Substitutions in a minibinder against a PEP-CTERM protein

The target is a bacterial PEP-CTERM protein-sorting domain-containing protein.

Target sequence: MKAKQAFAAIALAGACATSQAWADIVWNWSYSGTGIQASGTLTTEDADADGFHLITAISGARNGDQITGLYPTGSAIPGNEPFALDNLIRFGPQGQITVHGFGFTTAAGGYANPFYADFFNPAIYMEVFTTAASYEELPITFTASVVPEPASILLLLAALGAAGWAGAGRRRGEHTPA

Starting binder sequence: DNMRQKLLRQAGRLLHMLRKRLEKLGGPDEDIDDAISTLEDIIDELENEPFDRELAQKAERVLADVGDFMQ

The predicted pose of the binder on its target:
């Protein structure tokens, strides 16, 4: 093998290693309105300085139609141009998403953009939903909450660590007090 | 300028919603056209004029008036 191919293999391995830098935060999310029911999970980065978390992945269903992916940050869903998404979410009882909101695609060819219409009094959540043939904007109720890492996984890791430490400590403790 | 950008985002979204409602109607509507013109004017001011308290208050009033129209 040539040295250039060895360098390419090293660079690829290095790129794979760097791809695991971020802690993923998982959220349950749901919203509903007249003729609308959507729910699932999403993943975010840690909060930015303003308390907003960037959404990096989403899954679930809307009206039984499977979500197929997150719509890109900085783009508008088709039929809602030029209003670009920010894909941001935060904790709080109100305004968990911004006036830009987040977006996703569905298997049947729909595009959804839930957002917080803070220009109304009182402020409300809304969804824009588009297909090749239609545009709908309807009020919704929206909630999302962080899913803690499964306690069993954390407890298992802690138990494995504690068992390893306790095993080492018992052997050392037997030598020391004796 | 955080307030300036917030007002621009709110106005832009509201303007977009009005434009889509007009398209869905398939013809002109005096009240929607007036609201669109008002939002276009305030967006232009927010983008091109020095941002101060007077402009912020004007923009907030415009947003409230158009929001009330839309409800």
């Amino acid at each position: 093998m040539k040295a250039k191919q060895a360098f390419a293999a090293i660079a690829l391995a290095g790129a794979c290693a760097t791809s695991q830098a971020w802690a993923d935060i998982v959220w349950n999310w749901s919203y509903s309105g007249t003729g609308i029911q959507a729910s699932g999970t999403l993943t975010t980065e840690d909060a930015d300085a303003d308390g907003f978390h960037l959404i990096t992945a989403i899954s679930g269903a809307r009206n039984g139609d499977q979500i197929t992916g997150l719509y890109p940050t900085g783009s508008a869903i088709p039929g809602n141009e030029p209003f670009a998404l920010d894909n941001l979410i935060r904790f709080g009882p109100q305004g968990q998403i911004t006036v830009h909101g987040f977006g996703f695609t569905t298997a049947a060819g729909g595009y959804a953009n839930p957002f917080y219409a803070d220009f109304f009094n009182p402020a409300i959540y809304m969804e824009v939903f588009t297909t090749a043939a239609s545009y709908e904007e309807l009020p919704i109720t929206f909630t999302a909450s962080v899913v803690p890492e499964p306690a069993s996984i954390l407890l298992l890791l802690a138990a494995l660590g504690a068992a390893g430490w306790a095993g080492a400590g018992r052997r050392r403790g037997e030598h020391t007090p004796a | 300028d955080n307030m300036r950008q917030k007002l621009l985002r709110q106005a832009g979204r509201l303007l977009h919603m009005l434009r889509k409602r007009l398209e869905k109607l398939g013809g002109p509507d005096e009240d929607i056209d007036d609201a669109i013109s008002t939002l276009e004017d305030i967006i232009d001011e927010l983008e091109n004029e020095p941002f101060d308290r007077e402009l912020a208050q004007k923009a907030e009033r415009v947003l409230a008036d158009v929001g009330d129209f839309m409800q």

All structures and binding effects here are computed predictions, not experimental measurements.

The first variant carries Gly12→Ser in helix 1 of the binder, where the glycine only grazes the target's Phe83. Predicted binding is essentially unchanged. Serine rests against Phe83, but the added contact apparently counts for little, and the starting design remains the parent sequence.

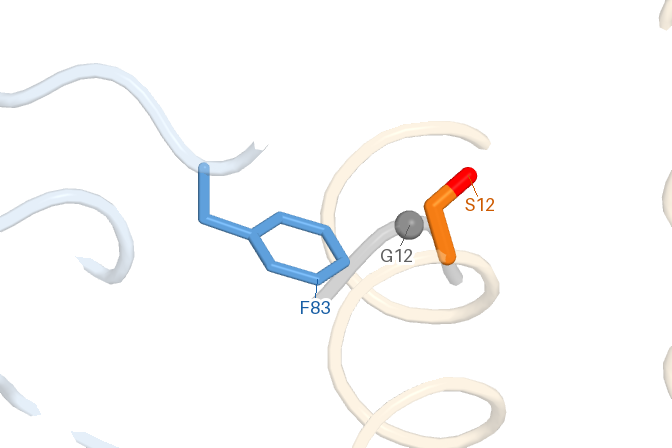
Gly12→Ser beside target Phe83, with the old residue in gray, the new one in orange and the target in blue. The close-ups each come from a single predicted structure, whose polar contacts are dashed; only those that persist from model to model count as bonds in the text.

His16→Trp replaces a helix 1 histidine that hydrogen-bonds to target Asn80 and lies against both Asn80 and Phe83. The result is a large predicted loss, and the binder can no longer be placed reliably on the target. The indole may be too bulky to sit beside this target loop.

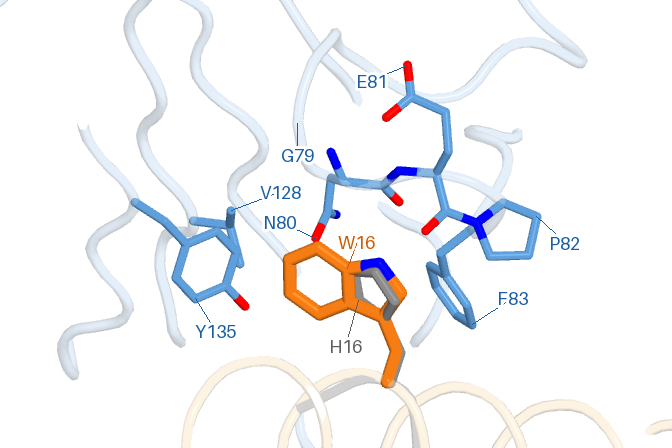
His16→Trp, overlaid on the parent pose, near target Asn80, Phe83, Val128 and Tyr135.

Gly12→Phe puts an aromatic ring where the binder's glycine skims target Phe83. This variant is expected to be a weaker binder, and its bound arrangement is uncertain. Since serine is tolerated, the position may have room for only a small side chain.

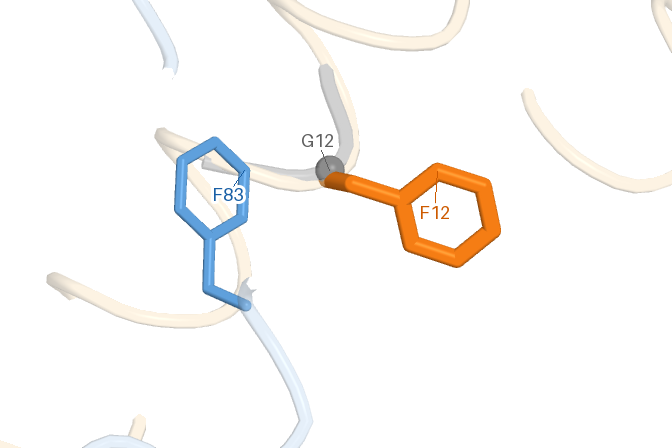
Gly12→Phe, overlaid on the parent pose, beside target Phe83.

Met17→Asn changes a helix 1 residue nestled among the target's Phe115, Phe119, Phe120, Met126 and Glu137. It is predicted to weaken binding greatly. No dependable model of the complex emerges, but a short, polar amide is probably a poor match for this largely hydrophobic patch.

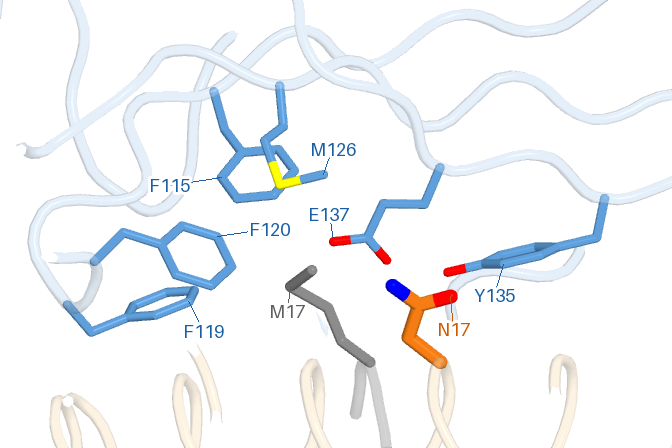
Met17→Asn among target Phe115, Phe119, Phe120 and Met126.

Leu14→Met alters a helix 1 side chain that leans on target Phe119. The variant is expected to be a much stronger binder and becomes the parent sequence. Methionine touches the same ring, and the neighboring binder residue Arg13 gains a hydrogen bond to the backbone of target His100. An unbranched, flexible chain may let the helix settle better, though these modest contact changes do not fully explain so large an effect.

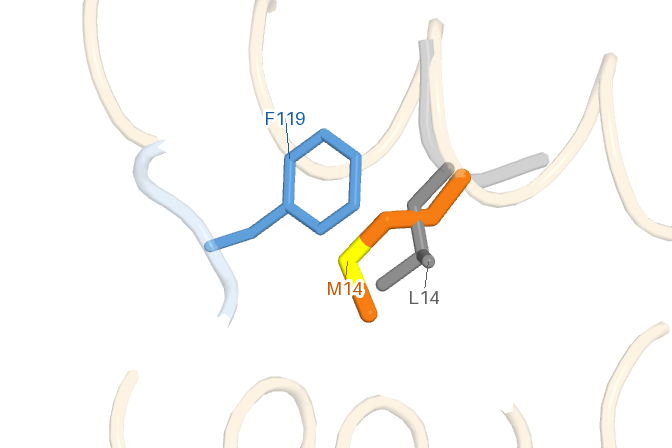
Leu14→Met next to target Phe119.

On the Met14 parent sequence, Gln10→His replaces a helix 1 glutamine that hydrogen-bonds to target Asp118 and sits against Asp118 and Phe119. A large predicted loss follows, with no trustworthy placement of the binder. The rigid ring may be unable to reproduce the reach and geometry of the amide.

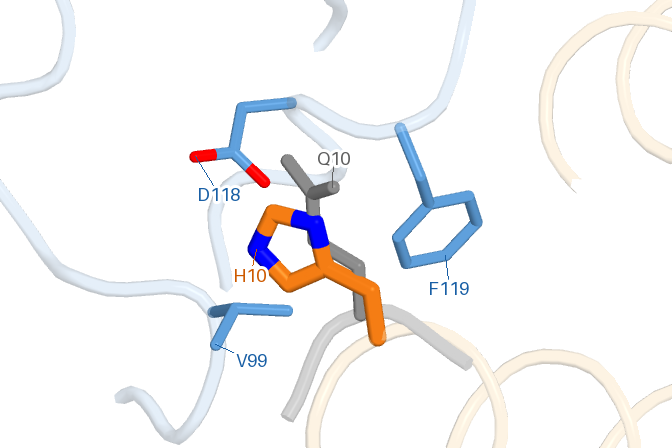
Gln10→His with target Val99, Asp118 and Phe119.

Gln10→Lys exchanges the same amide, the hydrogen-bond partner of target Asp118, for a positive charge. The substitution is predicted to weaken binding. Lysine still touches Asp118 and Phe119 but makes no hydrogen bond, which suggests that an opposite charge nearby cannot replace a well-placed donor.

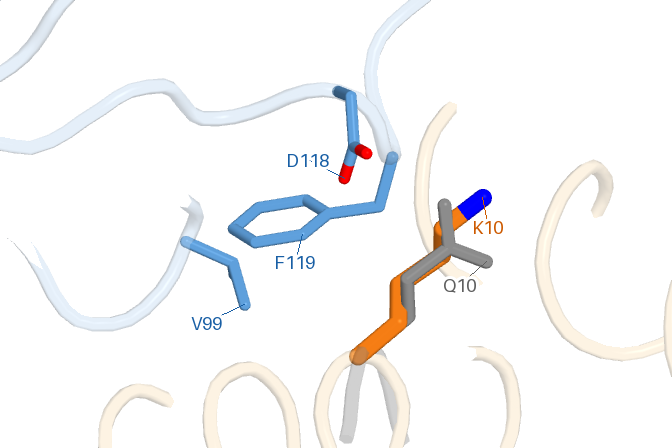
Gln10→Lys near target Val99, Asp118 and Phe119.

His16→Phe removes the binder's imidazole, which in this parent sequence touches target Phe83 and hydrogen-bonds to both the side chain and backbone of Asn80. The predicted loss is large. Phenylalanine contacts both residues and target Tyr135, and binder Met17 reaches target Glu137. However, the bonds to Asn80 disappear, as does the one from binder Lys20 to the backbone of target Gly79. As with tryptophan, a larger ring probably crowds the loop.

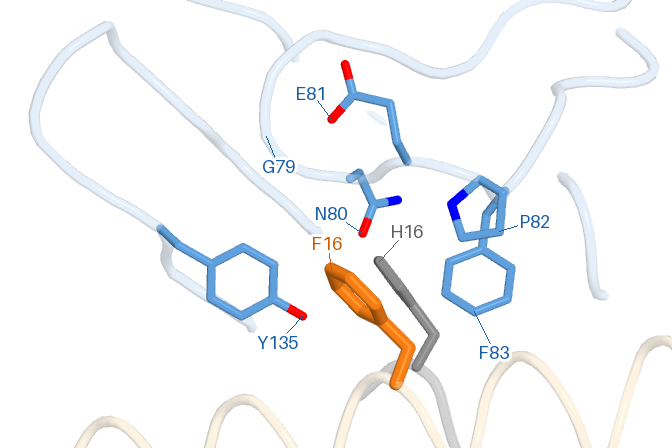
His16→Phe beside target Gly79, Asn80, Phe83 and Tyr135.

Gln10→Val places a short, branched side chain where the binder's glutamine meets target Asp118 and Phe119. This is expected to be a far weaker binder, and its position on the target is unresolved. Valine's side chain cannot hydrogen-bond to Asp118, and the histidine, lysine and valine results together point to a specific need for glutamine.

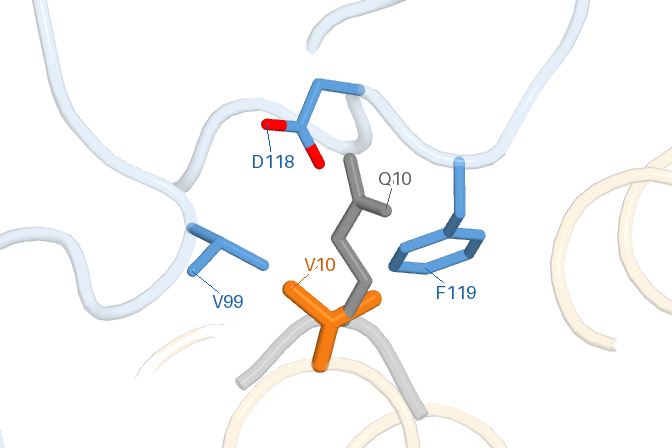
Gln10→Val with target Val99, Asp118 and Phe119.

Arg21→Leu, farther along helix 1, replaces an arginine that forms a salt bridge with target Glu137. Binding is predicted to weaken sharply. The modelled complex is too uncertain for its contacts to be read, but leucine cannot pair with a carboxylate, so the missing salt bridge is the likely cause.

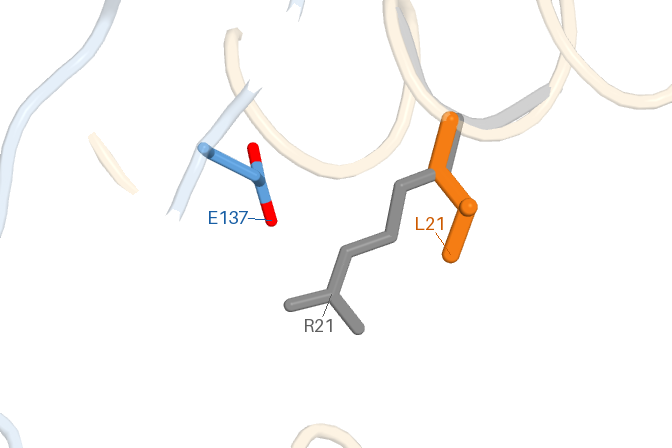
Arg21→Leu, overlaid on the parent pose, near target Glu137.

Arg9→His changes a helix 1 residue lying against target Val99 and His100. The outcome is a predicted loss. Histidine keeps both contacts, while binder His16 loses its bond to the backbone of target Asn80 and binder Met17 trades target Phe115 for Glu137. The ring may nudge the helix into a less favorable position.

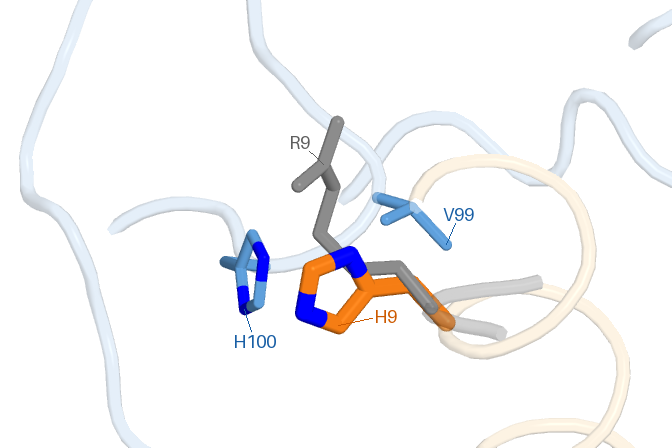
Arg9→His beside target Val99 and His100.

Arg13→Leu replaces a helix 1 arginine that touches target Phe83, Val99, Phe115 and Phe119, and hydrogen-bonds to Asn113 and the backbones of Val99 and His100. The variant is expected to be a much weaker binder. Leucine retains only the Phe83 and Phe119 contacts. Binder Gln10 also stops packing against target Asp118, and binder His16 loses its bond to the Asn80 backbone. New contacts from binder Met17 and Arg21 to target Glu137 do not compensate, so arginine's length and polar head appear to anchor the helix.

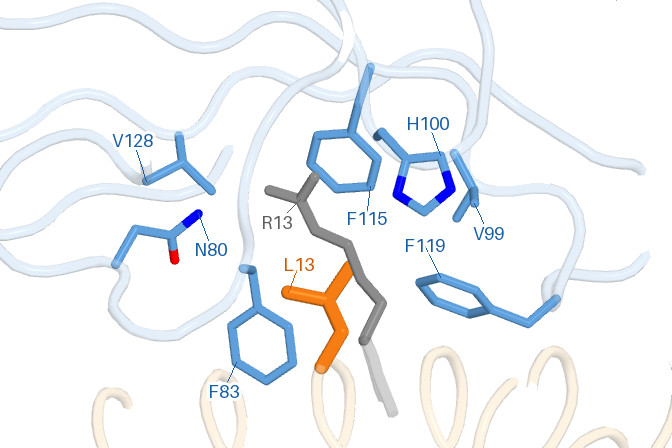
Arg13→Leu among target Phe83, Val99, His100, Phe115 and Phe119.

Gly67→Leu lies in the binder's helix 3, where glycine makes only glancing contact with target Phe119 and Phe120. It brings a large predicted loss and leaves the binding mode undefined. There may be no room for leucine so close to these rings.

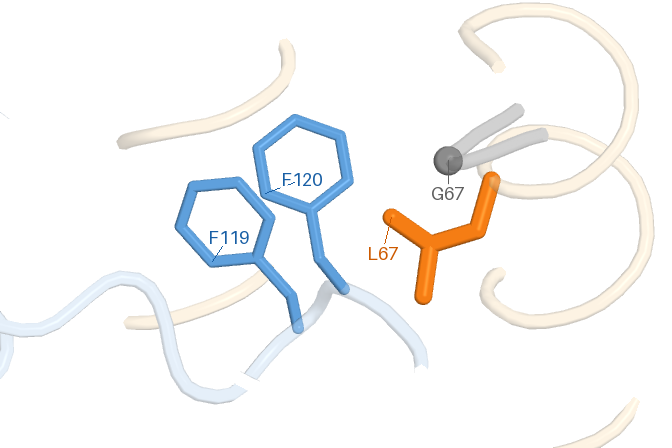
Gly67→Leu near target Phe119 and Phe120.

Arg9→Asp reverses the charge of the binder residue resting on target Val99 and His100. It is predicted to strengthen binding and joins Met14 in the parent sequence. Aspartate gives up Val99 but stays against His100 and now hydrogen-bonds to it. That bond, which neither arginine nor histidine makes here, plausibly accounts for the gain.

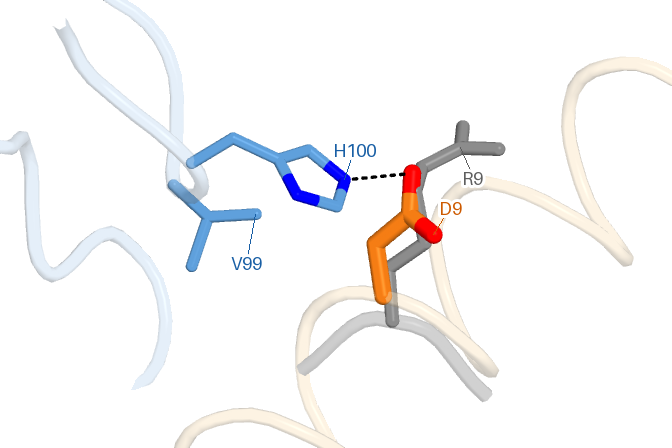
Arg9→Asp beside target Val99 and His100.

Arg13→Lys keeps the positive charge of the binder residue that hydrogen-bonds to target Asn113 and the Val99 and His100 backbones. The variant is expected to be a weaker binder. Lysine preserves the packing against target Phe83, Val99, Phe115 and Phe119 but none of the hydrogen bonds. The guanidinium group therefore seems to matter beyond its charge.

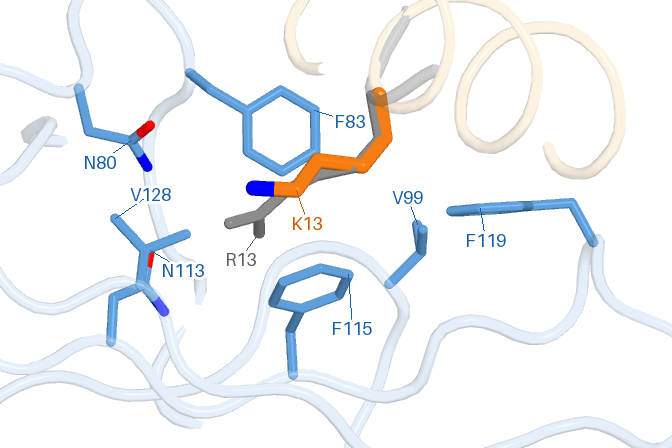
Arg13→Lys among target Phe83, Val99, Asn113, Phe115 and Phe119.

His16→Thr shortens the binder side chain that hydrogen-bonds to target Asn80 and touches Phe83. This gives a predicted gain, and Thr16 is carried forward with Asp9 and Met14. Threonine contacts both target residues without those hydrogen bonds, while binder Lys24 gains one to the backbone of target Tyr135. Given the tryptophan and phenylalanine results, a compact side chain probably lets the helix seat more comfortably.

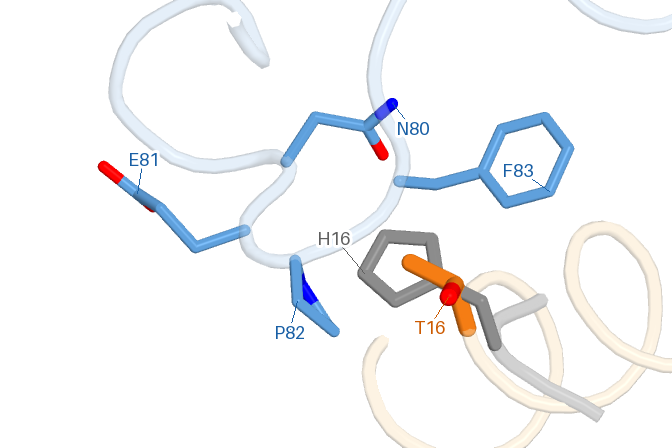
His16→Thr next to target Asn80, Glu81, Pro82 and Phe83.

Lys20→Asn changes a helix 1 lysine that hydrogen-bonds to the backbone of target Gly79 and lies along Tyr135. No clear gain or loss is predicted. Asparagine keeps both interactions and adds a hydrogen bond to target Asn80, so the positive charge seems dispensable. The parent sequence keeps Lys20.

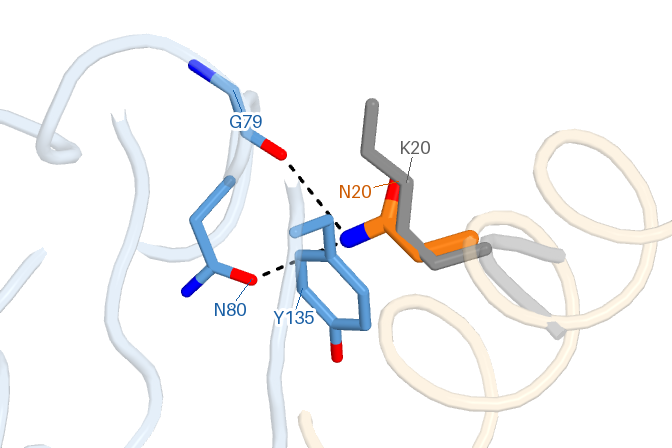
Lys20→Asn with target Gly79, Asn80 and Tyr135.

Lys24→Ile replaces a helix 1 lysine that forms a salt bridge with target Glu136 and a hydrogen bond to the Tyr135 backbone. The variant is expected to bind about as well as the parent sequence and is not carried forward. Isoleucine loses both polar interactions but packs against Tyr135, which may be an even trade.

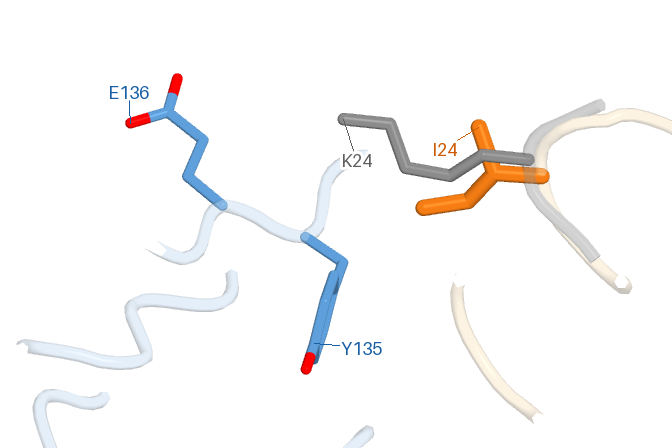
Lys24→Ile beside target Tyr135 and Glu136.

The best design overall is Arg9→Asp + Leu14→Met + His16→Thr. It is expected to be a much stronger binder than the starting design, and its interface is modelled with confidence.

Final binder sequence: DNMRQKLLDQAGRMLTMLRKRLEKLGGPDEDIDDAISTLEDIIDELENEPFDRELAQKAERVLADVGDFMQ

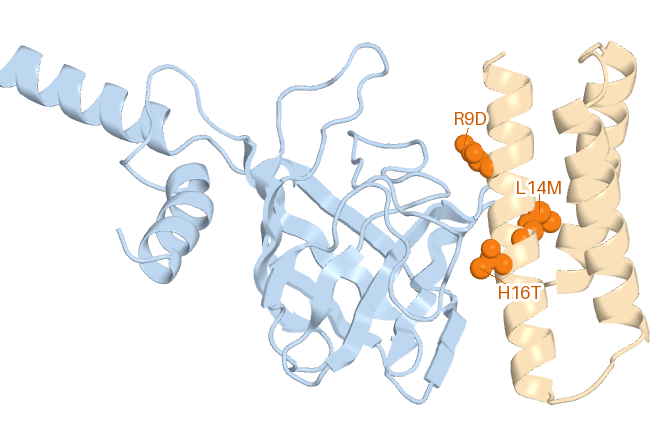
The final complex, with the target in pale blue, the binder in pale orange and the side chains of Asp9, Met14 and Thr16 as orange spheres.

The predictions favor a binder whose helix 1 covers the target's aromatic patch and secures it with specific polar contacts. Binder position 13 calls for arginine, which lies among the target's phenylalanines while bonding to Asn113 and the Val99 and His100 backbones. Methionine suits binder position 14, against target Phe119, and position 17, against target Phe115, Phe119 and Met126. Around this core, the preferred pairings are binder Gln10 with target Asp118, binder Arg21 with target Glu137, and binder Asp9 with target His100. A compact threonine does best at binder position 16, while positions 20 and 24 tolerate asparagine and isoleucine, respectively.

The predictions argue against large aromatic rings at binder positions 12 and 16, leucine's bulk at 67, a short polar side chain at 17, and substitutions that sacrifice the hydrogen bonds or salt bridge at 10, 13 and 21.